# Editing an antibody Fv against a HEPN domain protein

The target is a HEPN domain-containing protein from candidate division MSBL1; its sequence here may represent a single domain. The site is largely helical, with a few adjoining loop residues.

Target sequence: MDDLEELEFKDEESAFRTAKKLQKEAMKMLREGDIRNAAEKAWGTTLNAVRGAILAKRIAEPGDLEVSTGVSKNIREAVPENLVDEYFKRMGELHGACFYNGVCTGVERDIRRTGDIVRKFKEEARK

Starting Fv: VH: QVQLVQSGAEVKKPGASVKVSCKASGYDFDELFIHWVRQAPGQRPEWMGWIFVGYSLIKYSQKFQDRVNLTRDTSASTVFMELINLRFEDTAIYYCIRDVIFGPWGQGTLVTVSS VL: EIVLTQSPLSLPVTLGQPASISCRSSQDVYEKNGGNFLNWFQQRPGQSPRRLIYKASNRLSGVPDRFSGSGSGTDFTLRISRVEAEDIGVYYCMQDREFPATFGQGTRLEIK

Predicted starting complex, target first:
């Protein structure tokens, strides 16, 4: 099971609160030199920010977003293409390449930038 | 559930190229992470590269980076591995493998390089 | 890259008897908070490989409990407590601790 724990995202507010929590954990792990787990937490942060944006626009129900498949299907209706690109880039680089395959070249910057990414998704959620 | 179906066996001459297809059935083609591995007769499997379909993120083994090209066709739910300038030692079964954790393997595509 | 060396390369066994396959890595495959990134695959004749064991000792769902993995760091063992006819095939260790992922030479399990 690659879910570390079941995370709350019943609505926009809880999804963004979960994203903030996960980003704090990602930065802690990064400082401790645990780059693979830091990358996975930053991916979880990104995933929950997208969940927040989708829920804010009432495109899908929380249950539809429990797995990344549901998020991936709905994201294009919720945010501009540059943020769609960022979501898939992070799925590939943080989750797939770094966390699961140990290819972590250059990901520290993306982990650190995740707070800015959350802010961009939150701004889109308000539109 | 996702299944991987590869194109059929090929016989090629040295210097030619081969393009092996790997069709994914199921949902979430944009989330597919596909490894490519080959296995020469009686030899260990050898990792060639991977592609993440959703962003077209690709990584090649240093050994193969000058001769292998991974591509995708989203409309056909298919990824491709092309190997150019074939040599006798490239005779092998080529596999596509779903998921970052080396999940289900495709059935394999035998490529035979002979004169 | 990390080199994996298996022994023996050929392992004839009698049905019902135990079998052990060794894998030694050129570098430590342990990662803090992640465990030992060492896997075991089985390739039956004419089939694609399938994974039996991940992180040195964890069986995948559907893998019989006669298969067990052990070891840490650089030395690992796959054990079959009682070999059955369906176990014939080639067994590979594989590391995914460090890019690129690499496989051992394989151990061919045969019935005497």
């Amino acid at each position: 099971m690659d879910d570390l724990e079941e995370l709350e995202f019943k609505d926009e507010e809880s999804a963004f609160r979960t994203a903030k929590k996960l980003q704090k954990e990602a930065m802690k792990m990064l400082r401790e030199g645990d780059i693979r787990n830091a990358a996975e937490k930053a991916w979880g942060t990104t995933l929950n920010a997208v969940r927040g944006a989708i829920l804010a626009k009432r495109i899908a129900e929380p249950g539809d977003l429990e797995v990344s498949t549901g998020v991936s299907k709905n994201i294009r209706e919720a945010v501009p293409e540059n943020l769609v690109d960022e979501y898939f880039k992070r799925m590939g680089e943080l989750h797939g390449a770094c966390f699961y395959n140990g290819v972590c070249t250059g990901v520290e910057r993306d982990i650190r930038r995740t707070g800015d990414i959350v802010r961009k998704f939150k701004e889109e959620a308000r539109k | 559930q996702v299944q991987l179906v590869q194109s059929g066996a090929e016989v090629k001459k040295p210097g030619a190229s081969v393009k092996v297809s790997c069709k994914a059935s199921g949902y979430d083609f944009d989330e597919l992470f596909i490894h490519w591995v080959r296995q020469a007769p009686g030899q260990r499997p050898e990792w060639m590269g991977w592609i993440f379909v959703g962003y077209s993120l690709i990584k090649y083994s240093q050994k193969f980076q000058d001769r292998v090209n991974l591509t995708r066709d989203t409309s056909a739910s298919t990824v491709f591995m092309e190997l150019i300038n074939l040599r006798f030692e490239d005779t092998a079964i080529y596999y596509c493998i779903r998921d970052v954790i080396f999940g289900p393997w495709g059935q394999g595509t035998l490529v035979t390089v002979s004169s | 890259e990390i080199v994996l060396t298996q022994s023996p390369l050929s392992l004839p066994v009698t049905l019902g008897q135990p079998a052990s396959i060794s894998c030694r890595s050129s570098q430590d495959v342990y990662e803090k908070n992640g465990g030992n990134f060492l896997n075991w695959f089985q390739q039956r004749p004419g089939q694609s490989p399938r994974r039996l064991i991940y992180k040195a000792s964890n069986r995948l769902s559907g893998v019989p409990d006669r298969f067990s993995g052990s070891g840490s760091g650089t030395d690992f063992t796959l054990r079959i407590s009682r070999v059955e006819a369906e176990d014939i095939g080639v067994y590979y260790c594989m590391q995914d601790r460090e890019f690129p992922a690499t496989f051992g030479q394989g151990t061919r399990l045969e019935i005497k």

HC and LC denote the antibody's heavy and light chains, each numbered sequentially. Every structure and outcome below is a computed estimate, plausible but never measured. Each candidate is built on and compared with the best design so far, called the parent.

## HC Phe52His with LC Asn33Tyr

HC Phe52His with LC Asn33Tyr scores far below the starting design. Originally, HC Phe52 in CDR-H2 rests against target Phe88, Met91 and Gly92, while LC Asn33 hydrogen-bonds to target Asp34. The candidate cannot be placed reliably. A polar ring may suit that hydrophobic patch poorly, but either edit could be responsible.

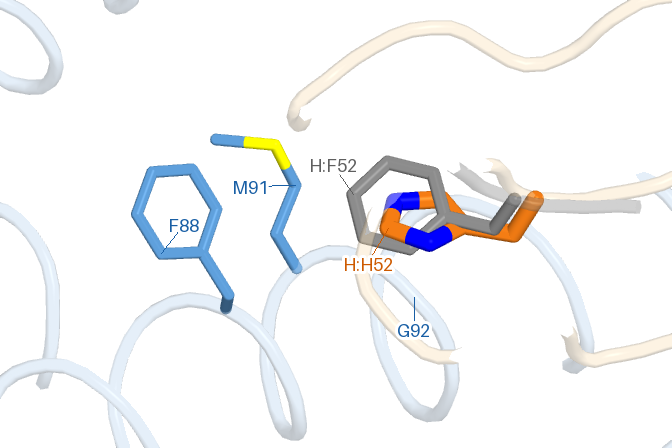
HC Phe52His beside target Phe88, Met91 and Gly92, with the old side chain gray, the new one orange and target residues blue. Here and below, any dashes link polar atoms that lie close in one sampled model; some don't hold up in repeat predictions, and the text doesn't count them.

## HC Tyr27Trp/Tyr55Asp with LC Glu31Thr

In silico, HC Tyr27Trp/Tyr55Asp with LC Glu31Thr greatly underperforms the parent. There, HC Tyr27 touches target Thr69, HC Tyr55 covers target Asp85, Phe88 and Lys89, and LC Glu31 lies near the similarly charged target Asp34. No dependable pose emerges. Possibly, introducing an acid near target Asp85 outweighs any relief of LC repulsion.

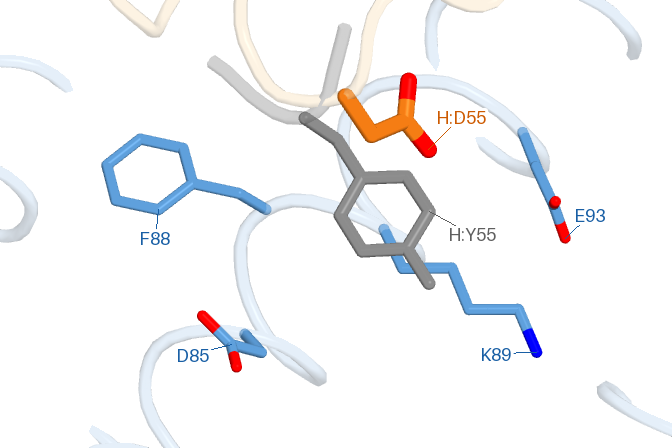
HC Tyr55Asp with target Asp85, Phe88, Lys89 and Glu93.

## HC Asp30Glu with LC Phe37Trp

HC Asp30Glu with LC Phe37Trp scores above the parent, and both edits carry forward. The longer acid keeps the salt bridge to target Arg76 and the contact with target Phe88, while the larger ring still lies against target Arg36. Elsewhere, the LC Asp96 backbone gains a hydrogen bond to that Arg36, and HC Tyr55 loses contact with target Asp85. Extra reach or a broader aromatic face may improve existing interactions.

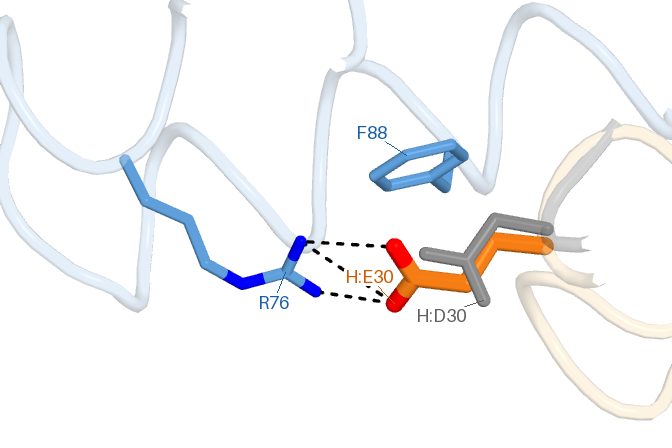
HC Asp30Glu with target Arg76 and Phe88.

## HC Phe33Leu

On its own, HC Phe33Leu is far inferior by the score. The parent's CDR-H1 ring lies over target Gly96 and Asn101, whereas the leucine candidate has no reliable placement. Glycine leaves the helix backbone exposed, and a flat ring probably covers it better than a branched side chain.

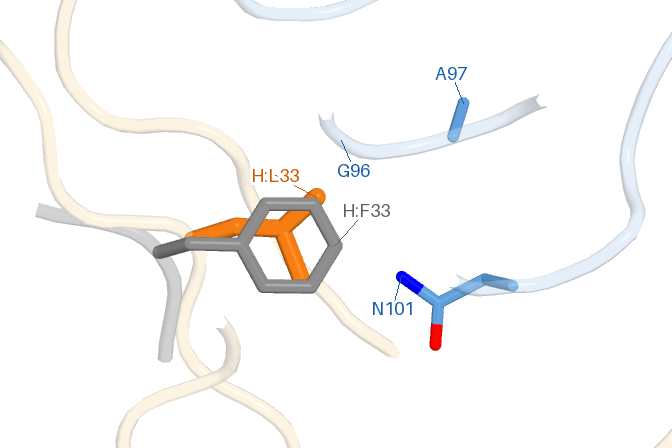
HC Phe33Leu with target Gly96, Ala97 and Asn101.

## HC Phe52Ile/Leu57Ile/Val100Ala

HC Phe52Ile/Leu57Ile/Val100Ala scores far below the parent. Beforehand, HC Phe52 covers the patch around target Met91, HC Leu57 meets target Gly92 and Glu93, and HC Val100 touches target Tyr100. All replacements are nonpolar, yet the pose becomes uncertain, suggesting that shape and volume matter.

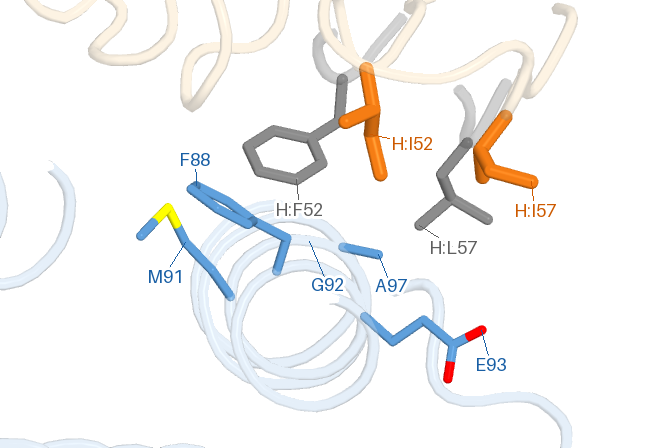
HC Phe52Ile/Leu57Ile superposed on the parent's pose, near target Phe88, Met91, Gly92 and Glu93.

## HC Ile101Pro

HC Ile101Pro outperforms the parent in silico and is retained. Neither the parent's isoleucine nor the proline contacts the target consistently, but neighbouring HC Val100 gains packing against target His95. Proline restricts the backbone and may hold CDR-H3 in a favorable shape.

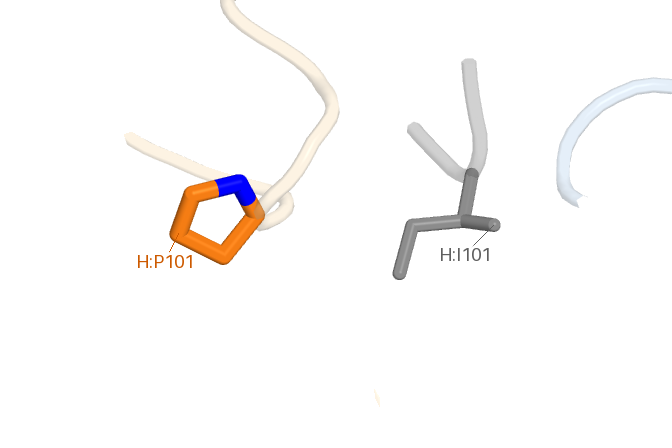
HC Ile101Pro, with the old binder superposed on the new pose and no target residue close enough to draw.

## HC Tyr55Ser

By the score, HC Tyr55Ser is inferior. In this parent the tyrosine spans target Asp85, Phe88 and Lys89; serine makes no lasting contact, presumably being too short to replace the ring's packing.

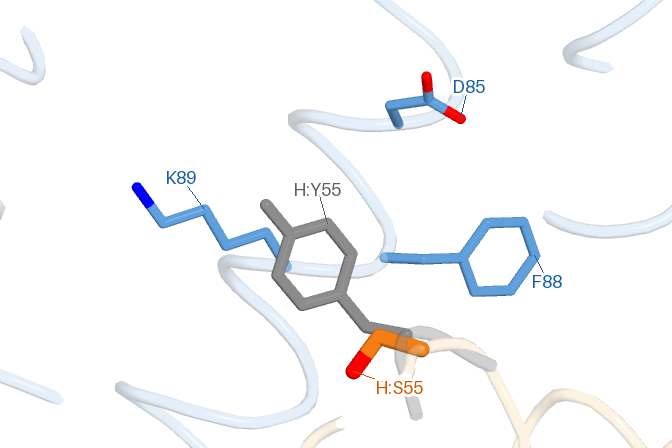
HC Tyr55Ser with target Asp85, Phe88 and Lys89.

## HC Leu57Ser/Val100Ala

HC Leu57Ser/Val100Ala underperforms by a wide margin in silico. The edits shorten HC Leu57, which meets target Gly92 and Glu93, and HC Val100, which meets target His95 and Tyr100. No trustworthy pose results. Lost nonpolar bulk is a likely cause, although the two effects cannot be separated.

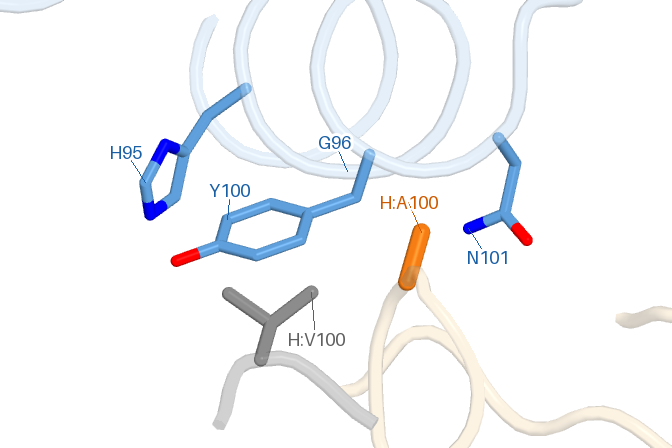
HC Val100Ala superposed on the parent's pose, near target His95, Gly96, Tyr100 and Asn101.

## HC Glu31Gln/Phe52Trp/Gly54Glu

The candidate carrying HC Glu31Gln/Phe52Trp/Gly54Glu scores far below the parent. HC Glu31 originally hydrogen-bonds to target Ser68, Thr69 and Ser72, including the Thr69 backbone. HC Phe52 packs against target Phe88, which HC Gly54 only grazes. The new pose is unresolved; glutamine may accept those hydrogen bonds less well, or the larger residues may crowd the helix.

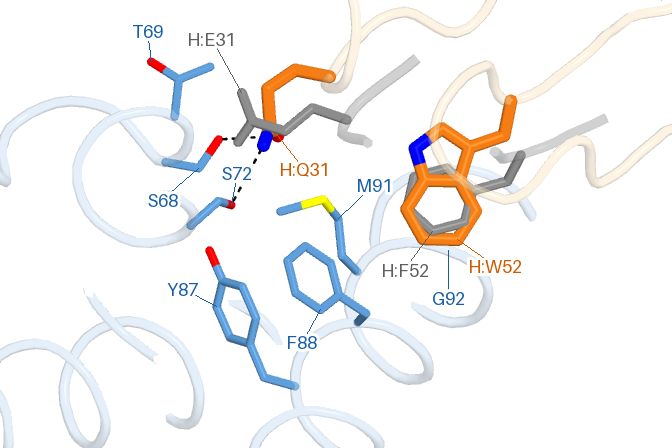
HC Glu31Gln/Phe52Trp with target Ser68, Thr69, Ser72, Phe88 and Met91.

## HC Phe33Ile/Phe52Leu

HC Phe33Ile/Phe52Leu is greatly inferior by the score. It removes the rings covering target Gly96 and Ala97 and target Phe88, Met91 and Gly92, and the complex cannot be modelled with confidence. This fits a preference for flat faces over the helix's glycines.

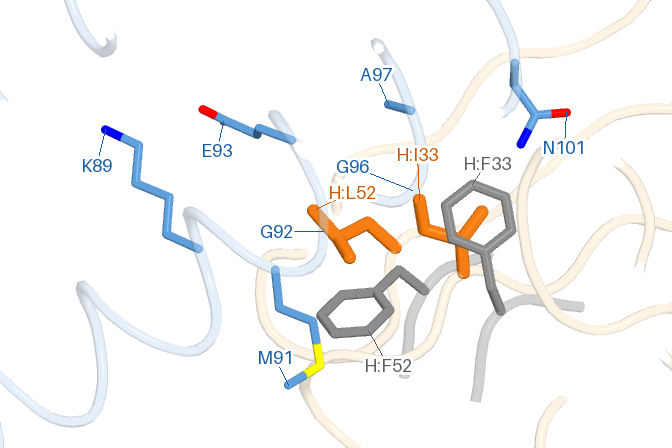
HC Phe33Ile/Phe52Leu superposed on the parent's pose, near target Met91, Gly92, Gly96 and Ala97.

## HC Asp99Tyr

HC Asp99Tyr scores below the parent. The aspartate's hydrogen bond to target Asn101 gives way to packing against target Tyr100 and Asn101, while HC His35 gains a hydrogen bond to that asparagine. The new contacts apparently do not compensate for losing the compact acid.

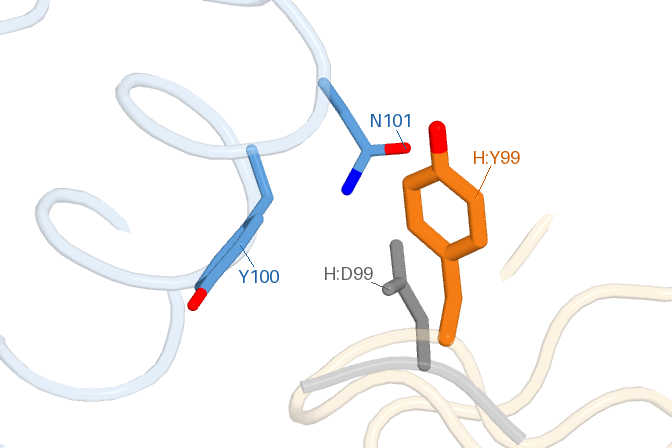
HC Asp99Tyr with target Tyr100 and Asn101.

## HC Phe33Trp/Phe52Ile with LC Phe99Gln

Combining HC Phe33Trp/Phe52Ile with LC Phe99Gln gives a candidate that severely underperforms in silico. The parent's HC rings cover target Gly96 and Gly92, and LC Phe99 rests on target Val103. Without a credible new pose, altered shape at the helix and added polarity beside the valine both remain possible causes.

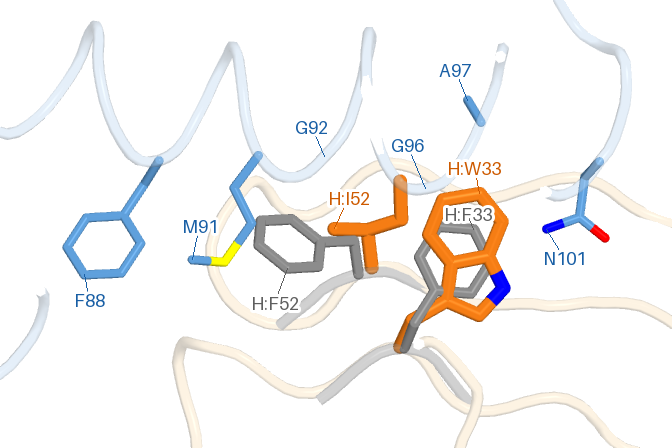
HC Phe33Trp/Phe52Ile with target Phe88, Met91, Gly92, Gly96 and Ala97.

## HC Tyr55Ser with LC Glu31Tyr/Asp96Thr

HC Tyr55Ser with LC Glu31Tyr/Asp96Thr is superior by the score and becomes the parent. Where LC Glu31 has no consistent contact, tyrosine hydrogen-bonds to the backbone of target Ile35 and Arg36 and packs against that arginine. LC Thr96 loses the backbone hydrogen bond to target Arg36, and HC Ser55 only brushes target Phe88 and Lys89. Since HC Tyr55Ser alone underperforms, the LC edits probably supply the gain, though neither is tested separately.

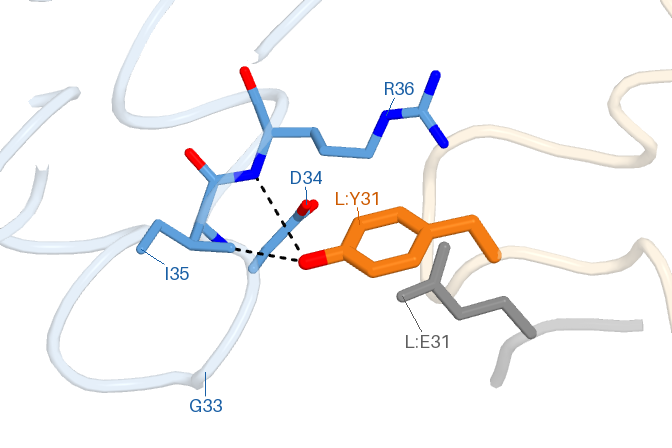
LC Glu31Tyr near target Gly33, Asp34, Ile35 and Arg36, with the old binder superposed on the new pose.

## HC Asp28Glu/Glu31Gly/Phe52Glu

HC Asp28Glu/Glu31Gly/Phe52Glu scores far below the parent. Glycine forfeits the hydrogen bonds to target Ser68, Thr69 and Ser72, and HC Glu52 trades the hydrophobic patch for probable repulsion beside target Glu93. The pose shifts: HC residue 28, formerly peripheral, reaches target Phe88, while HC Glu30, Trp50 and Leu57 lose packing contacts. New contacts from CDR-H3 and CDR-L1 appear insufficient to compensate.

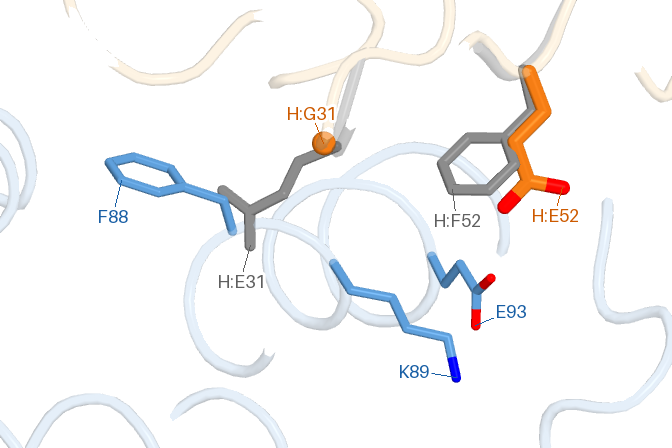
HC Glu31Gly/Phe52Glu near target Phe88, Lys89 and Glu93, with the old binder superposed on the new pose.

## HC Leu57Phe/Asp99Ser

In silico, HC Leu57Phe/Asp99Ser underperforms the parent. Phenylalanine keeps the contacts with target Gly92 and Glu93 and adds target Ala97, but serine loses the hydrogen bond to target Asn101. Together with HC Asp99Tyr, this suggests that the aspartate matters, although the bulkier ring may also carry a cost.

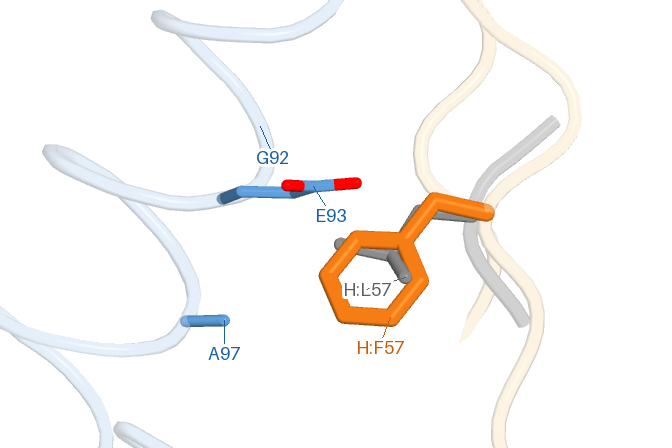
HC Leu57Phe with target Gly92, Glu93 and Ala97.

## HC Asp30Glu/Tyr55Ser/Ile101Pro with LC Glu31Tyr/Phe37Trp/Asp96Thr

These accumulated edits give the best design overall, which scores far above the start and has a confidently predicted interface.

Final Fv: VH: QVQLVQSGAEVKKPGASVKVSCKASGYDFEELFIHWVRQAPGQRPEWMGWIFVGSSLIKYSQKFQDRVNLTRDTSASTVFMELINLRFEDTAIYYCIRDVPFGPWGQGTLVTVSS VL: EIVLTQSPLSLPVTLGQPASISCRSSQDVYYKNGGNWLNWFQQRPGQSPRRLIYKASNRLSGVPDRFSGSGSGTDFTLRISRVEAEDIGVYYCMQTREFPATFGQGTRLEIK

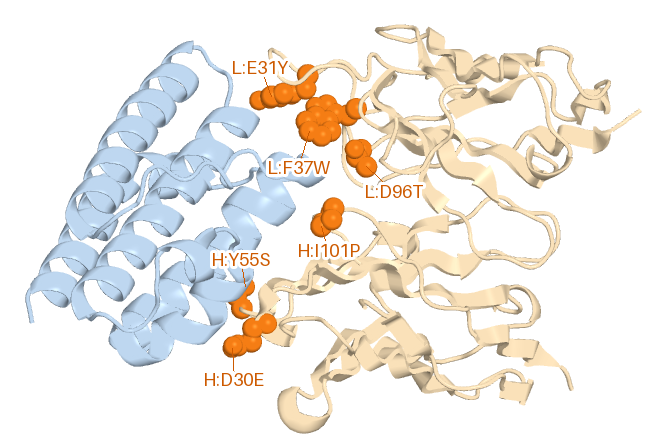
The final complex, with the target pale blue, the binder pale orange and side chains that differ from the start as orange spheres.

## What the target wants from a binder

The predictions favor phenylalanine at HC 33 and HC 52, over the target helix bearing Gly92 and Gly96. Every candidate replacing either scores far lower, although only HC 33 is edited alone. HC Trp50, Leu57 and Val100 and LC Phe99 supply the surrounding nonpolar packing, and proline is favored at HC 101, perhaps for loop shape.

Acids provide the main modelled polar anchors: HC Glu31 at target Ser68, Thr69 and Ser72, HC Glu30 at target Arg76, and HC Asp99 at target Asn101. Around target Arg36, the favored combinations place aromatics at LC 31 and LC 37.

The predictions argue against reshaping the central rings, trimming HC 57 and HC 100 together, replacing HC Glu31 or Asp99, and shortening HC Tyr55 without compensation. Acids in CDR-H2 near target Asp85 and Glu93 also look unfavorable, though that evidence comes only from combined edits.